Minibinder design against a Clostridium tarantellae hydrogenase maturation protease

The target was a hydrogenase maturation protease from Clostridium tarantellae, or possibly one domain of it. Its site spanned strands, loops and a helix near the C terminus, with hydrophobic side chains lying among charged ones. All structures here were computed, and every binding outcome is a prediction drawn from a modeled interface, with nothing measured.

Target sequence: MEALIMIKVFGMGDFSLGDDSIGARTIEYLKDEIENLSQTVKVIIGSREEKNYFEEINKDDFIIIVDSGSFGKKIGGITNISLVQCDNLINGNYNLEKESFINVLRKDYRHIKGVLIAIEVMNIQKQAHLSIEIQKCFDKICKRVLDIIKYLVKISS

Starting binder, 67 residues: MSEKERKEQQIIFEIAEIKFIFIEKEQQKADEASDDDDDEDEKLQKILEEADKRFQVMKKKAEEAMQ

Modelled complex:
Amino acid sequence: MEALIMIKVFGMGDFSLGDDSIGARTIEYLKDEIENLSQTVKVIIGSREEKNYFEEINKDDFIIIVDSGSFGKKIGGITNISLVQCDNLINGNYNLEKESFINVLRKDYRHIKGVLIAIEVMNIQKQAHLSIEIQKCFDKICKRVLDIIKYLVKISS
Amino acid sequence: MSEKERKEQQIIFEIAEIKFIFIEKEQQKADEASDDDDDEDEKLQKILEEADKRFQVMKKKAEEAMQ
């Protein structure tokens, strides 16, 4: 039996930090629908407290990361960046100060191909729920993220 | 899976990254041209359709080069 090359979708965020959790919450909400796109697609919810992210990554996989960001768009807006382009963000990055999952990927796993889908947020506050502003557009965020993931899965199949 | 097949899939993933960059550029153009939030889903679908067409062209050229 041949090993399959996988597309792995990571929803990232800290559930205790309000809108920082938007990536994880979006992908958690979409998980079943995403995994039903293909048997080569797997969802991982990557809380920043969990240390097993890199055990989920094989050398030939394609990685889709959904996370919060600050790129100057309206709240709930989406920025699409390849992992290679993230190297250009080191001096003006969206969250590299936190030694993010992406920073480790680009430093230690440079062969991995993938993309970042960043969801614009304004306030990162210590709270267990999304801001009202994000809640109002959550359904639209989910639809747009899913449409982009569907496209990526389709062309990568 | 053979080493050749794995390398071919990596080329497909590289093309996917390139078209992802195209999607962002087209979204930025659409945002500059319109301030209507209700049209964003229709705009994204049109962008993804064009990205798919461009992907297929690049994929075909890459497949021809591998032969």
């Amino acid at each position: 039996m041949e090993a399959l090359i996988m597309i792995k979708v990571f929803g990232m965020g800290d559930f205790s930090l309000g809108d920082d959790s938007i990536g994880a919450r979006t992908i958690e909400y979409l998980k079943d629908e995403i995994e039903n796109l293909s048997q080569t697609v797997k969802v991982i919810i990557g809380s920043r407290e969990e240390k097993n992210y890199f055990e989920e990554i094989n050398k030939d996989d394609f990685i889709i990361i959904v996370d919060s960001g600050s790129f100057g768009k309206k709240i709930g807006g989406i920025t699409n960046i390849s992992l290679v382009q993230c190297d250009n963000l080191i001096n003006g990055n969206y969250n590299l100060e936190k030694e993010s999952f992406i920073n480790v990927l680009r430093k230690d796993y440079r062969h991995i191909k993938g993309v970042l889908i960043a969801i614009e947020v304004m306030n990162i506050q210590k709270q267990a729920h999304l801001s009202i502003e994000i809640q109002k557009c959550f359904d639209k965020i989910c639809k747009r993220v899913l449409d982009i993931i569907k496209y990526l899965v389709k062309i990568s199949s | 899976m053979s080493e050749k097949e794995r390398k071919e899939q990596q080329i497909i993933f590289e093309i996917a990254e390139i078209k992802f960059i195209f999607i962002e550029k087209e979204q930025q153009k659409a945002d500059e041209a319109s301030d209507d939030d209700d049209d964003e889903d229709e705009k994204l679908q049109k962008i993804l359709e064009e990205a798919d067409k461009r992907f297929q062209v690049m994929k075909k050229k890459a497949e021809e080069a591998m032969q």

The binder's first helix ran past target I5, F62, K113 and the strand containing N80, while its second lay along the target's helix from K140 to I155. A script chose the changes, all in the binder. Each design was made from and compared with the baseline, meaning the best design so far.

Design 1 changed F to A at position 20 and I to V at position 21, and predicted affinity decreased sharply. In the first helix, binder F20 had filled a largely hydrophobic patch formed by target N80, I81, V115, L116, I117, I148 and L152. Alanine reached only V115, and binder V21 merely grazed target S82 and Q85. Lost packing was a plausible cause, though the changes were not separated.

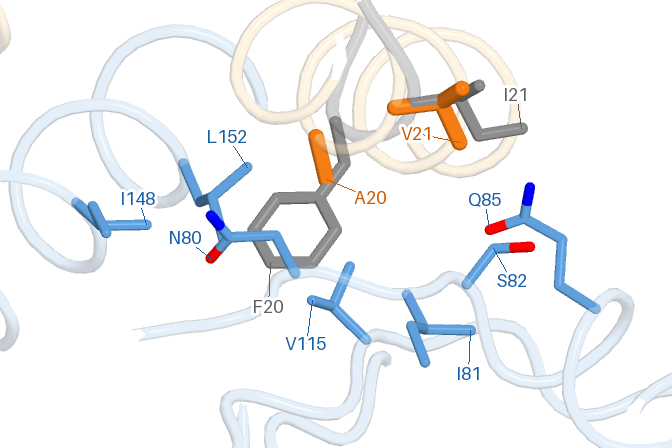
F to A at position 20 and I to V at position 21 near target N80, Q85, V115 and L152, with old side chains gray, new ones orange and target residues blue. Each close-up shows one of several predicted models, with close polar atoms joined by dashes; the text goes by what most predictions agree on, which may be fewer bonds.

Design 2 combined F to L at position 13, E to S at position 17, E to K at position 40 and Q to F at position 45. It was predicted to diminish binding greatly, and no reliable complex emerged. In the first helix, binder F13 had rested against target I5, F62, K113 and S156, and binder E17 had hydrogen-bonded to the backbone of target G114. In the second, binder E40 had formed salt bridges with target K74 and R144, which a lysine might repel, and binder Q45 had hydrogen-bonded to target D147.

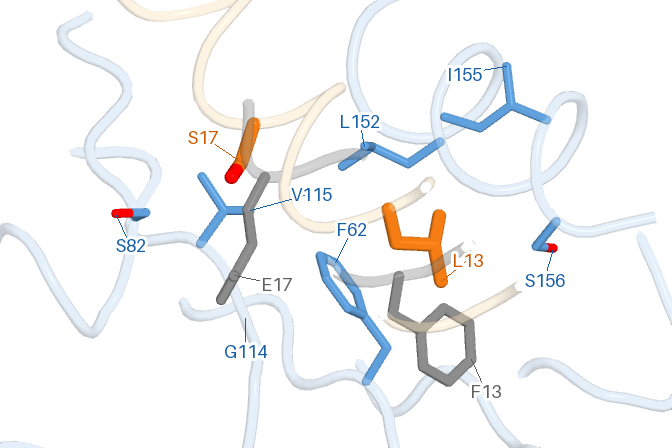
F to L at position 13 and E to S at position 17, near target F62, S82 and G114.

With I to V at position 21 and E to S at position 24, design 3 showed a steep decrease in predicted affinity. Binder I21 had touched target Q85, while binder E24 had paired with target K73 and hydrogen-bonded to both the backbone and side chain of target N80. Serine is short and uncharged, but the binder's placement was too uncertain to show what survived.

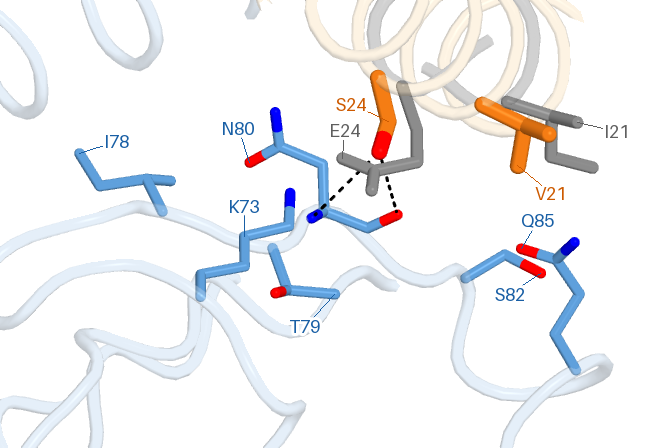
E to S at position 24 and I to V at position 21, near target K73, N80 and Q85.

Design 4, Q to G at position 9 with F to Y at position 13, was predicted to diminish binding substantially. Glycine gave up binder Q9's contact with target I5 and its hydrogen bond to the backbone of target S156, and may also have loosened the helix. The tyrosine stayed against target I5, F62 and K113 but lost S156.

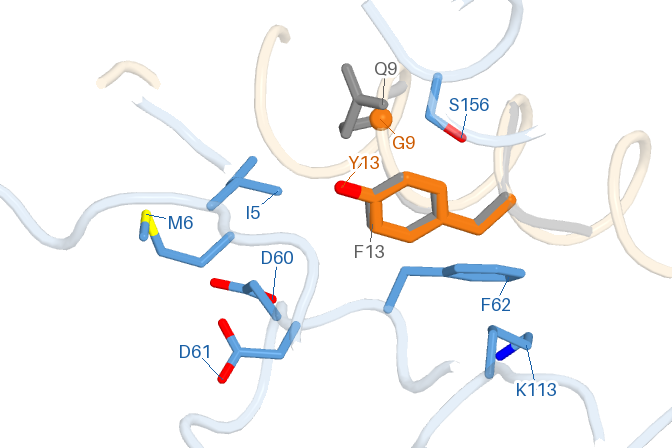
F to Y at position 13 and Q to G at position 9, near target I5, F62 and S156.

Design 5 made F to Y at position 13, E to K at position 24, Q to N at position 27 and E to M at position 40. Predicted affinity decreased greatly, and the binder could not be placed reliably. Binder K24 put a positive charge where glutamate had paired with target K73, a possible repulsion. Binder Q27's hydrogen bond to target N80 and binder E40's salt bridges were also at stake.

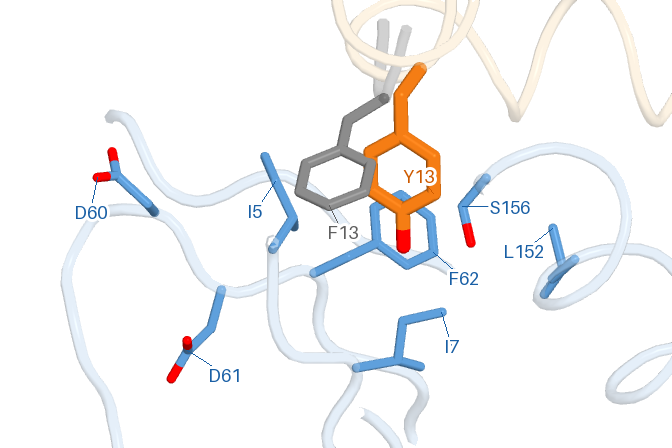
F to Y at position 13, near target I5, F62 and S156.

In design 6, E to K at position 17, D to V at position 37, A to I at position 51 and F to L at position 55 were together predicted to diminish binding severely. No trustworthy arrangement was found. Lysine replaced an acid beside target K113, and valine removed the charge that had paired with target K74. Binder A51 and F55 had lain against target Y151 and I155 respectively, where reshaped side chains may have fitted poorly.

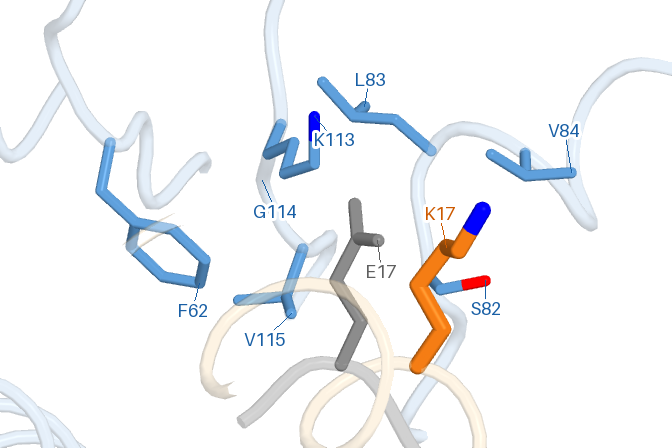
E to K at position 17, overlaid on the earlier design's placement, near target F62, K113 and G114.

Design 7 paired I to V at position 21 with D to E at position 31 and was predicted to boost binding. Valine kept the contact with target Q85. Binder D31 had had no lasting partner, whereas the longer glutamate just reached the positively charged target K73. These small differences did not clearly explain the gain. Both changes were carried into the new baseline.

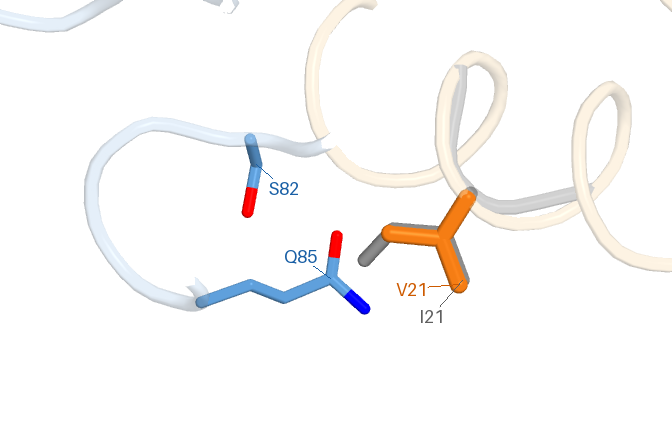
I to V at position 21, near target S82 and Q85.

For design 8, F to A at position 20 and Q to K at position 28, predicted affinity decreased markedly. Binder residue 28 stayed clear of the target in either form, while alanine again kept only target V115 from the ring's patch. This suggested that removing the ring was costly with these neighbors. Binder Q9 and F13 also lost hold of target S156.

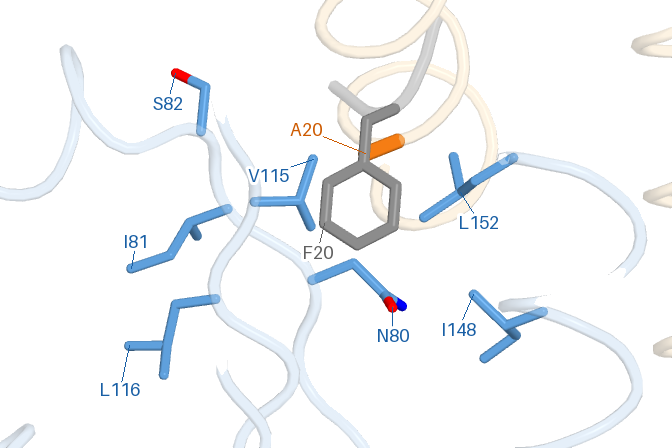
F to A at position 20, near target N80, V115, I148 and L152.

Design 9 brought F to H at position 13, Q to M at position 27, E to L at position 40 and D to N at position 52, leaving predicted affinity essentially unchanged. Histidine kept target F62 and K113 but lost I5 and S156, and methionine only brushed target N80. Leucine lay against target R144 without the former salt bridges, and asparagine traded a salt bridge with target K154 for contact with Y151. The lost interactions were apparently dispensable or offset, and the baseline stayed.

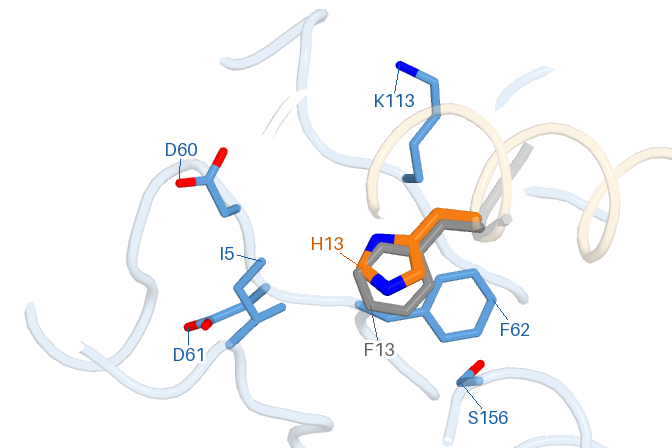
F to H at position 13, near target I5, F62 and K113.

Design 10 changed M to F at position 1, E to G at position 3, F to W at position 20 and Q to A at position 27. A large decrease in predicted affinity followed. Binder F1 touched target L4 as well as I5, while binder G3 and A27 had no stable partners, so the hydrogen bond from position 27 to target N80 was gone. Tryptophan covered most of the old patch and hydrogen-bonded to the backbone of target I81. Its bulk may have strained the fit, but no change was isolated.

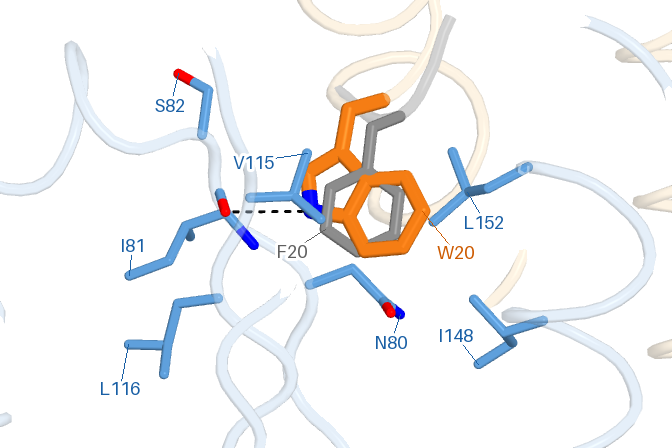
F to W at position 20, near target I81, V115, I148 and L152.

Design 11 combined F to A at position 20, E to D at position 24, E to A at position 32 and E to F at position 40. Predicted affinity held about level. Alanine at 20 again reached only target V115, aspartate kept the salt bridge to target K73 and the backbone hydrogen bond to N80, and position 32 remained out of contact. Binder F40 lay against target R144, whose flat, charged end suits an aromatic ring. Something in this set evidently offset the loss of binder F20, but the baseline was retained.

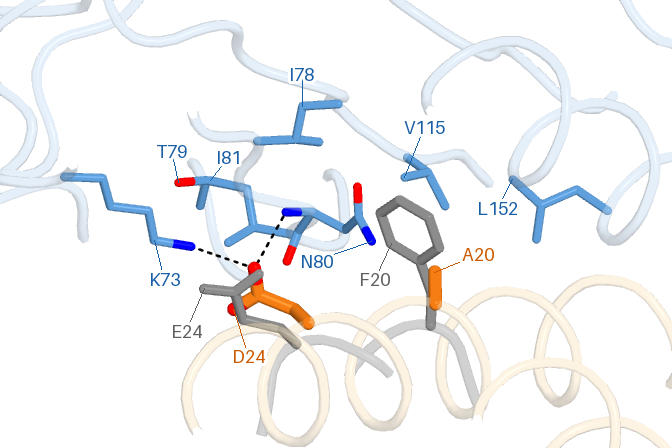
F to A at position 20 and E to D at position 24, near target K73, N80 and V115.

Design 12, with E to R at position 17, E to Q at position 24, Q to M at position 27 and E to A at position 40, was predicted to diminish binding heavily. Its binding geometry was unresolved. The acids it removed had faced target K113, K73, K74 and R144, so a poorer charge match was one possible cause.

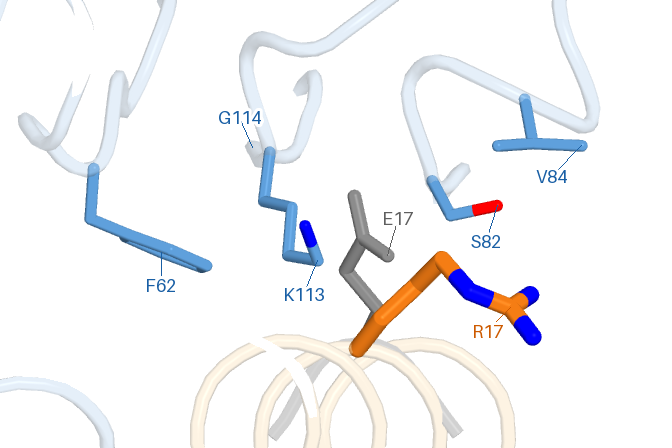
E to R at position 17, overlaid on the earlier design's placement, near target F62, K113 and G114.

Design 13 made F to M at position 20, E to D at position 31, S to D at position 34 and Q to E at position 45, and predicted affinity decreased strongly. Methionine retained target N80, V115, I148 and L152 but lost I81, L116 and I117. Binder D31 still grazed target K73, and the loop residue at 34 stayed unengaged. Binder E45 gained a salt bridge to target K143 but sat near the like-charged D147, formerly a hydrogen-bond partner. Reduced packing and repulsion could both have contributed.

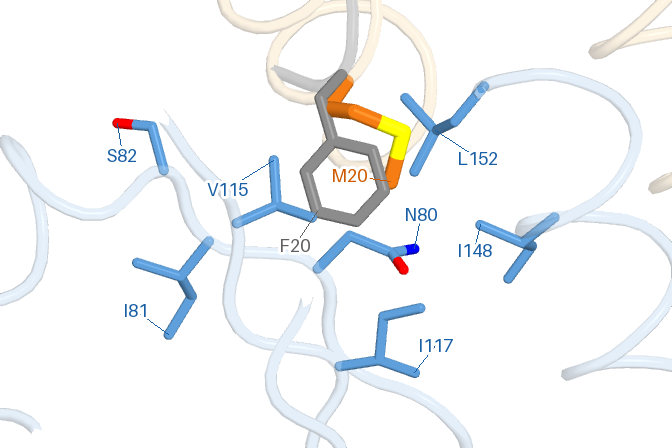
F to M at position 20, near target I81, V115, I148 and L152.

E to L at position 8 and E to S at position 24, in design 14, were predicted to diminish binding considerably. Position 8 had no lasting target contact before or after. Serine kept the hydrogen bond to the backbone of target N80 but lost those to its side chain, along with the K73 salt bridge and contact with T79. That seemed the likelier cost in this setting, with binder F20 still present.

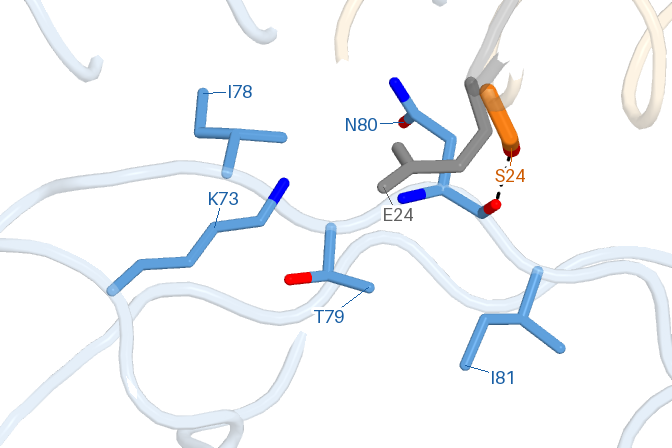
E to S at position 24, near target K73, T79 and N80.

Design 15 joined F to Y at position 13 with Q to S at position 27, and predicted affinity again decreased steeply. Tyrosine kept the phenylalanine's partners, but binder Q10 lost its hydrogen bond to target K113 and binder E17 slipped off target F62. Serine did not reach target N80. Since design 9 had tolerated similar losses, the contacts did not explain the size of the drop.

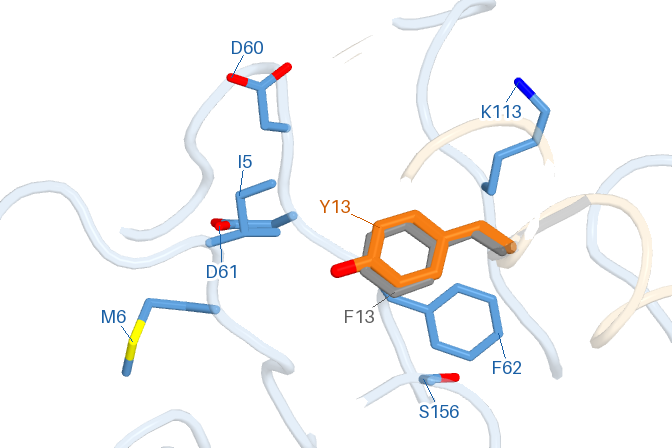
F to Y at position 13, near target I5, F62, K113 and S156.

Design 16 changed R to L at position 6 and D to E at position 41 and was predicted to diminish binding greatly. Early in the first helix, binder R6 had formed a salt bridge with target D60 and a hydrogen bond to the backbone of A3, whereas leucine touched only target I5. In the second helix, binder E41 lay against target K143 and lost aspartate's salt bridge to R144. Either lost charge pair could have mattered.

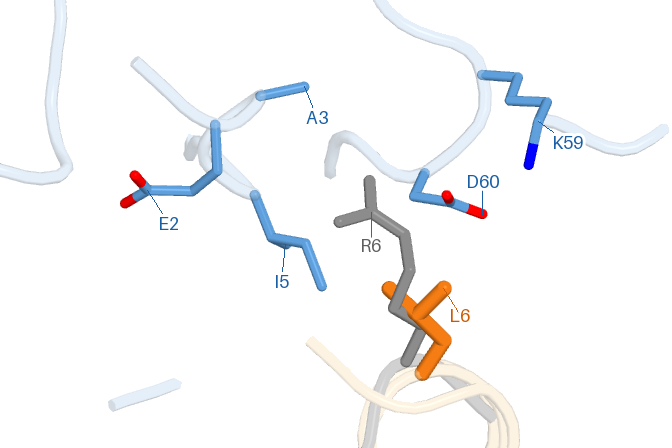
R to L at position 6, near target A3, I5 and D60.

Design 17 combined K to M at position 19, F to A at position 20, E to S at position 24 and E to F at position 40. Predicted affinity increased. Binder K19 had only skimmed target Y151, but the hydrophobic methionine settled against both Y151 and I155. Binder A20 touched target V115 and made a backbone hydrogen bond to N80, binder S24 bonded to the N80 backbone, and binder F40 rested on target R144. Binder E31 gained a salt bridge to target K74, and binder D37 one to R144.

The small residues at 20 and 24 had each appeared in much poorer designs. Together they may have let the helix sit closer to the target's strand, with binder M19 and F40 supplying packing elsewhere, though no single change could be credited. All four entered the new baseline.

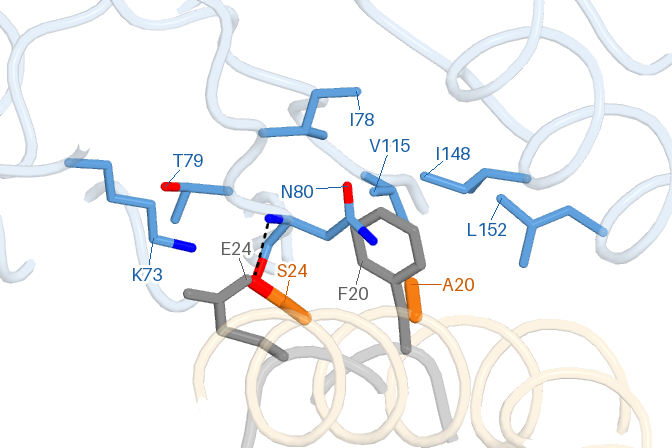
F to A at position 20 and E to S at position 24, near target K73, N80 and V115.

In design 18, E to R at position 17 with D to E at position 41 gave a large decrease in predicted affinity. Arginine stayed against target F62 and S82 but lost K113 and the hydrogen bond to the G114 backbone. Binder E41 swapped target R144 for a salt bridge with K143, which brought it near the acidic D147. Both positions seemed to have a poorer charge match, consistent with the earlier designs that changed them.

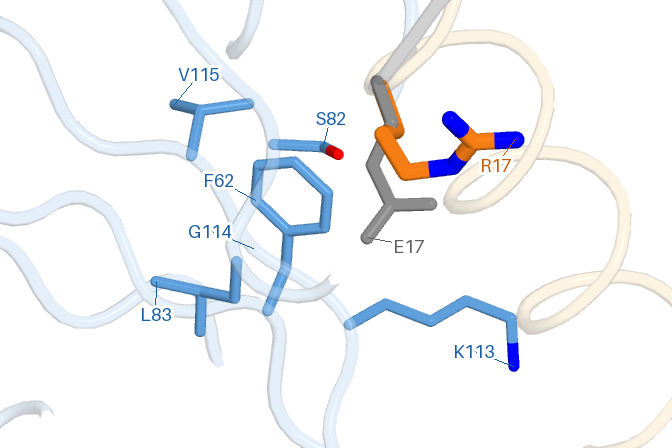
E to R at position 17, near target F62, S82, K113 and G114.

Design 19 made M to Q at position 1, Q to H at position 9, V to H at position 21 and D to P at position 37. It was predicted to diminish binding. Binder Q1 left target I5, binder H9 lost the hydrogen bond to the backbone of target S156, and binder H21 only brushed target Q85. Proline still touched target K140 but gave up the salt bridges to K140 and R144. Nearby binder acids formed new pairs with target K74 and K140, apparently without making up for the losses.

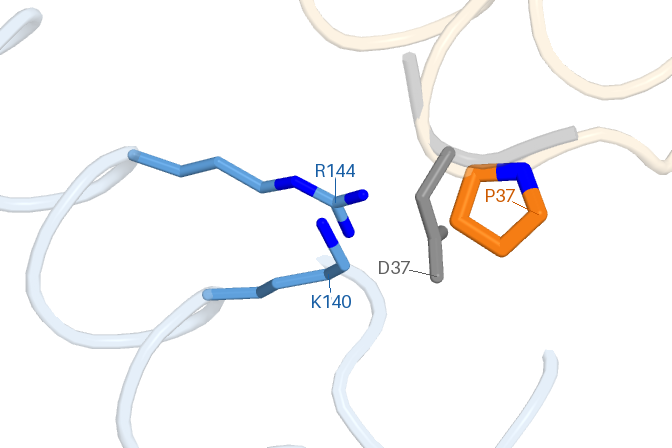
D to P at position 37, near target K140 and R144.

Design 17 was the best overall, with a confidently modeled interface and a large increase in predicted affinity over the start. It carried binder M19, A20, V21, S24, E31 and F40.

Final sequence: MSEKERKEQQIIFEIAEIMAVFISKEQQKAEEASDDDDDFDEKLQKILEEADKRFQVMKKKAEEAMQ

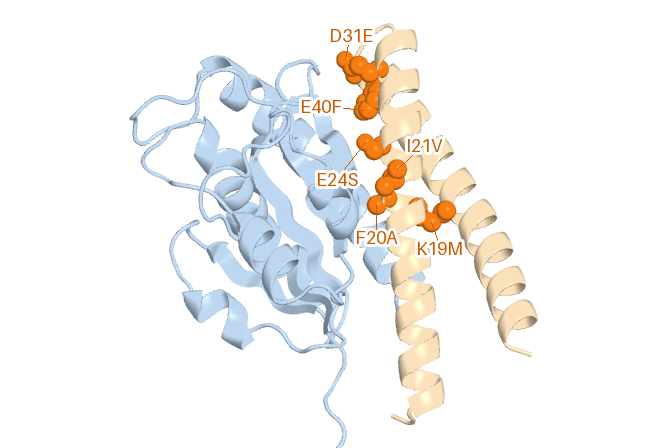
The whole final complex, with the target pale blue, the binder pale orange and side chains that differ from the start as orange spheres.

On the binder's first helix, the predictions favored arginine at 6 for target D60, glutamine at 9 for the target S156 backbone, phenylalanine at 13 against target I5 and F62, and glutamate at 17 beside target K113 and G114. Further along, they favored methionine at 19 against target Y151 and I155, small residues at 20 and 24 beside target N80, valine at 21 and glutamate at 31 near target K74. These preferences came from combinations: the small residues were favored only together and alongside binder M19 and F40.

On the second helix, the predictions favored aspartates at 37 and 41 and phenylalanine at 40, facing the basic patch of target K140 and R144. Binder L44, L48, A51 and F55 provided hydrophobic contact along target R144, Y151 and I155, with binder Q45 hydrogen-bonded to target D147.

The predictions argued against positive charge at binder position 17, tyrosine at 13, acids close to target D147, and shrinking position 20 or 24 without supporting changes, although each was only ever tried alongside other changes.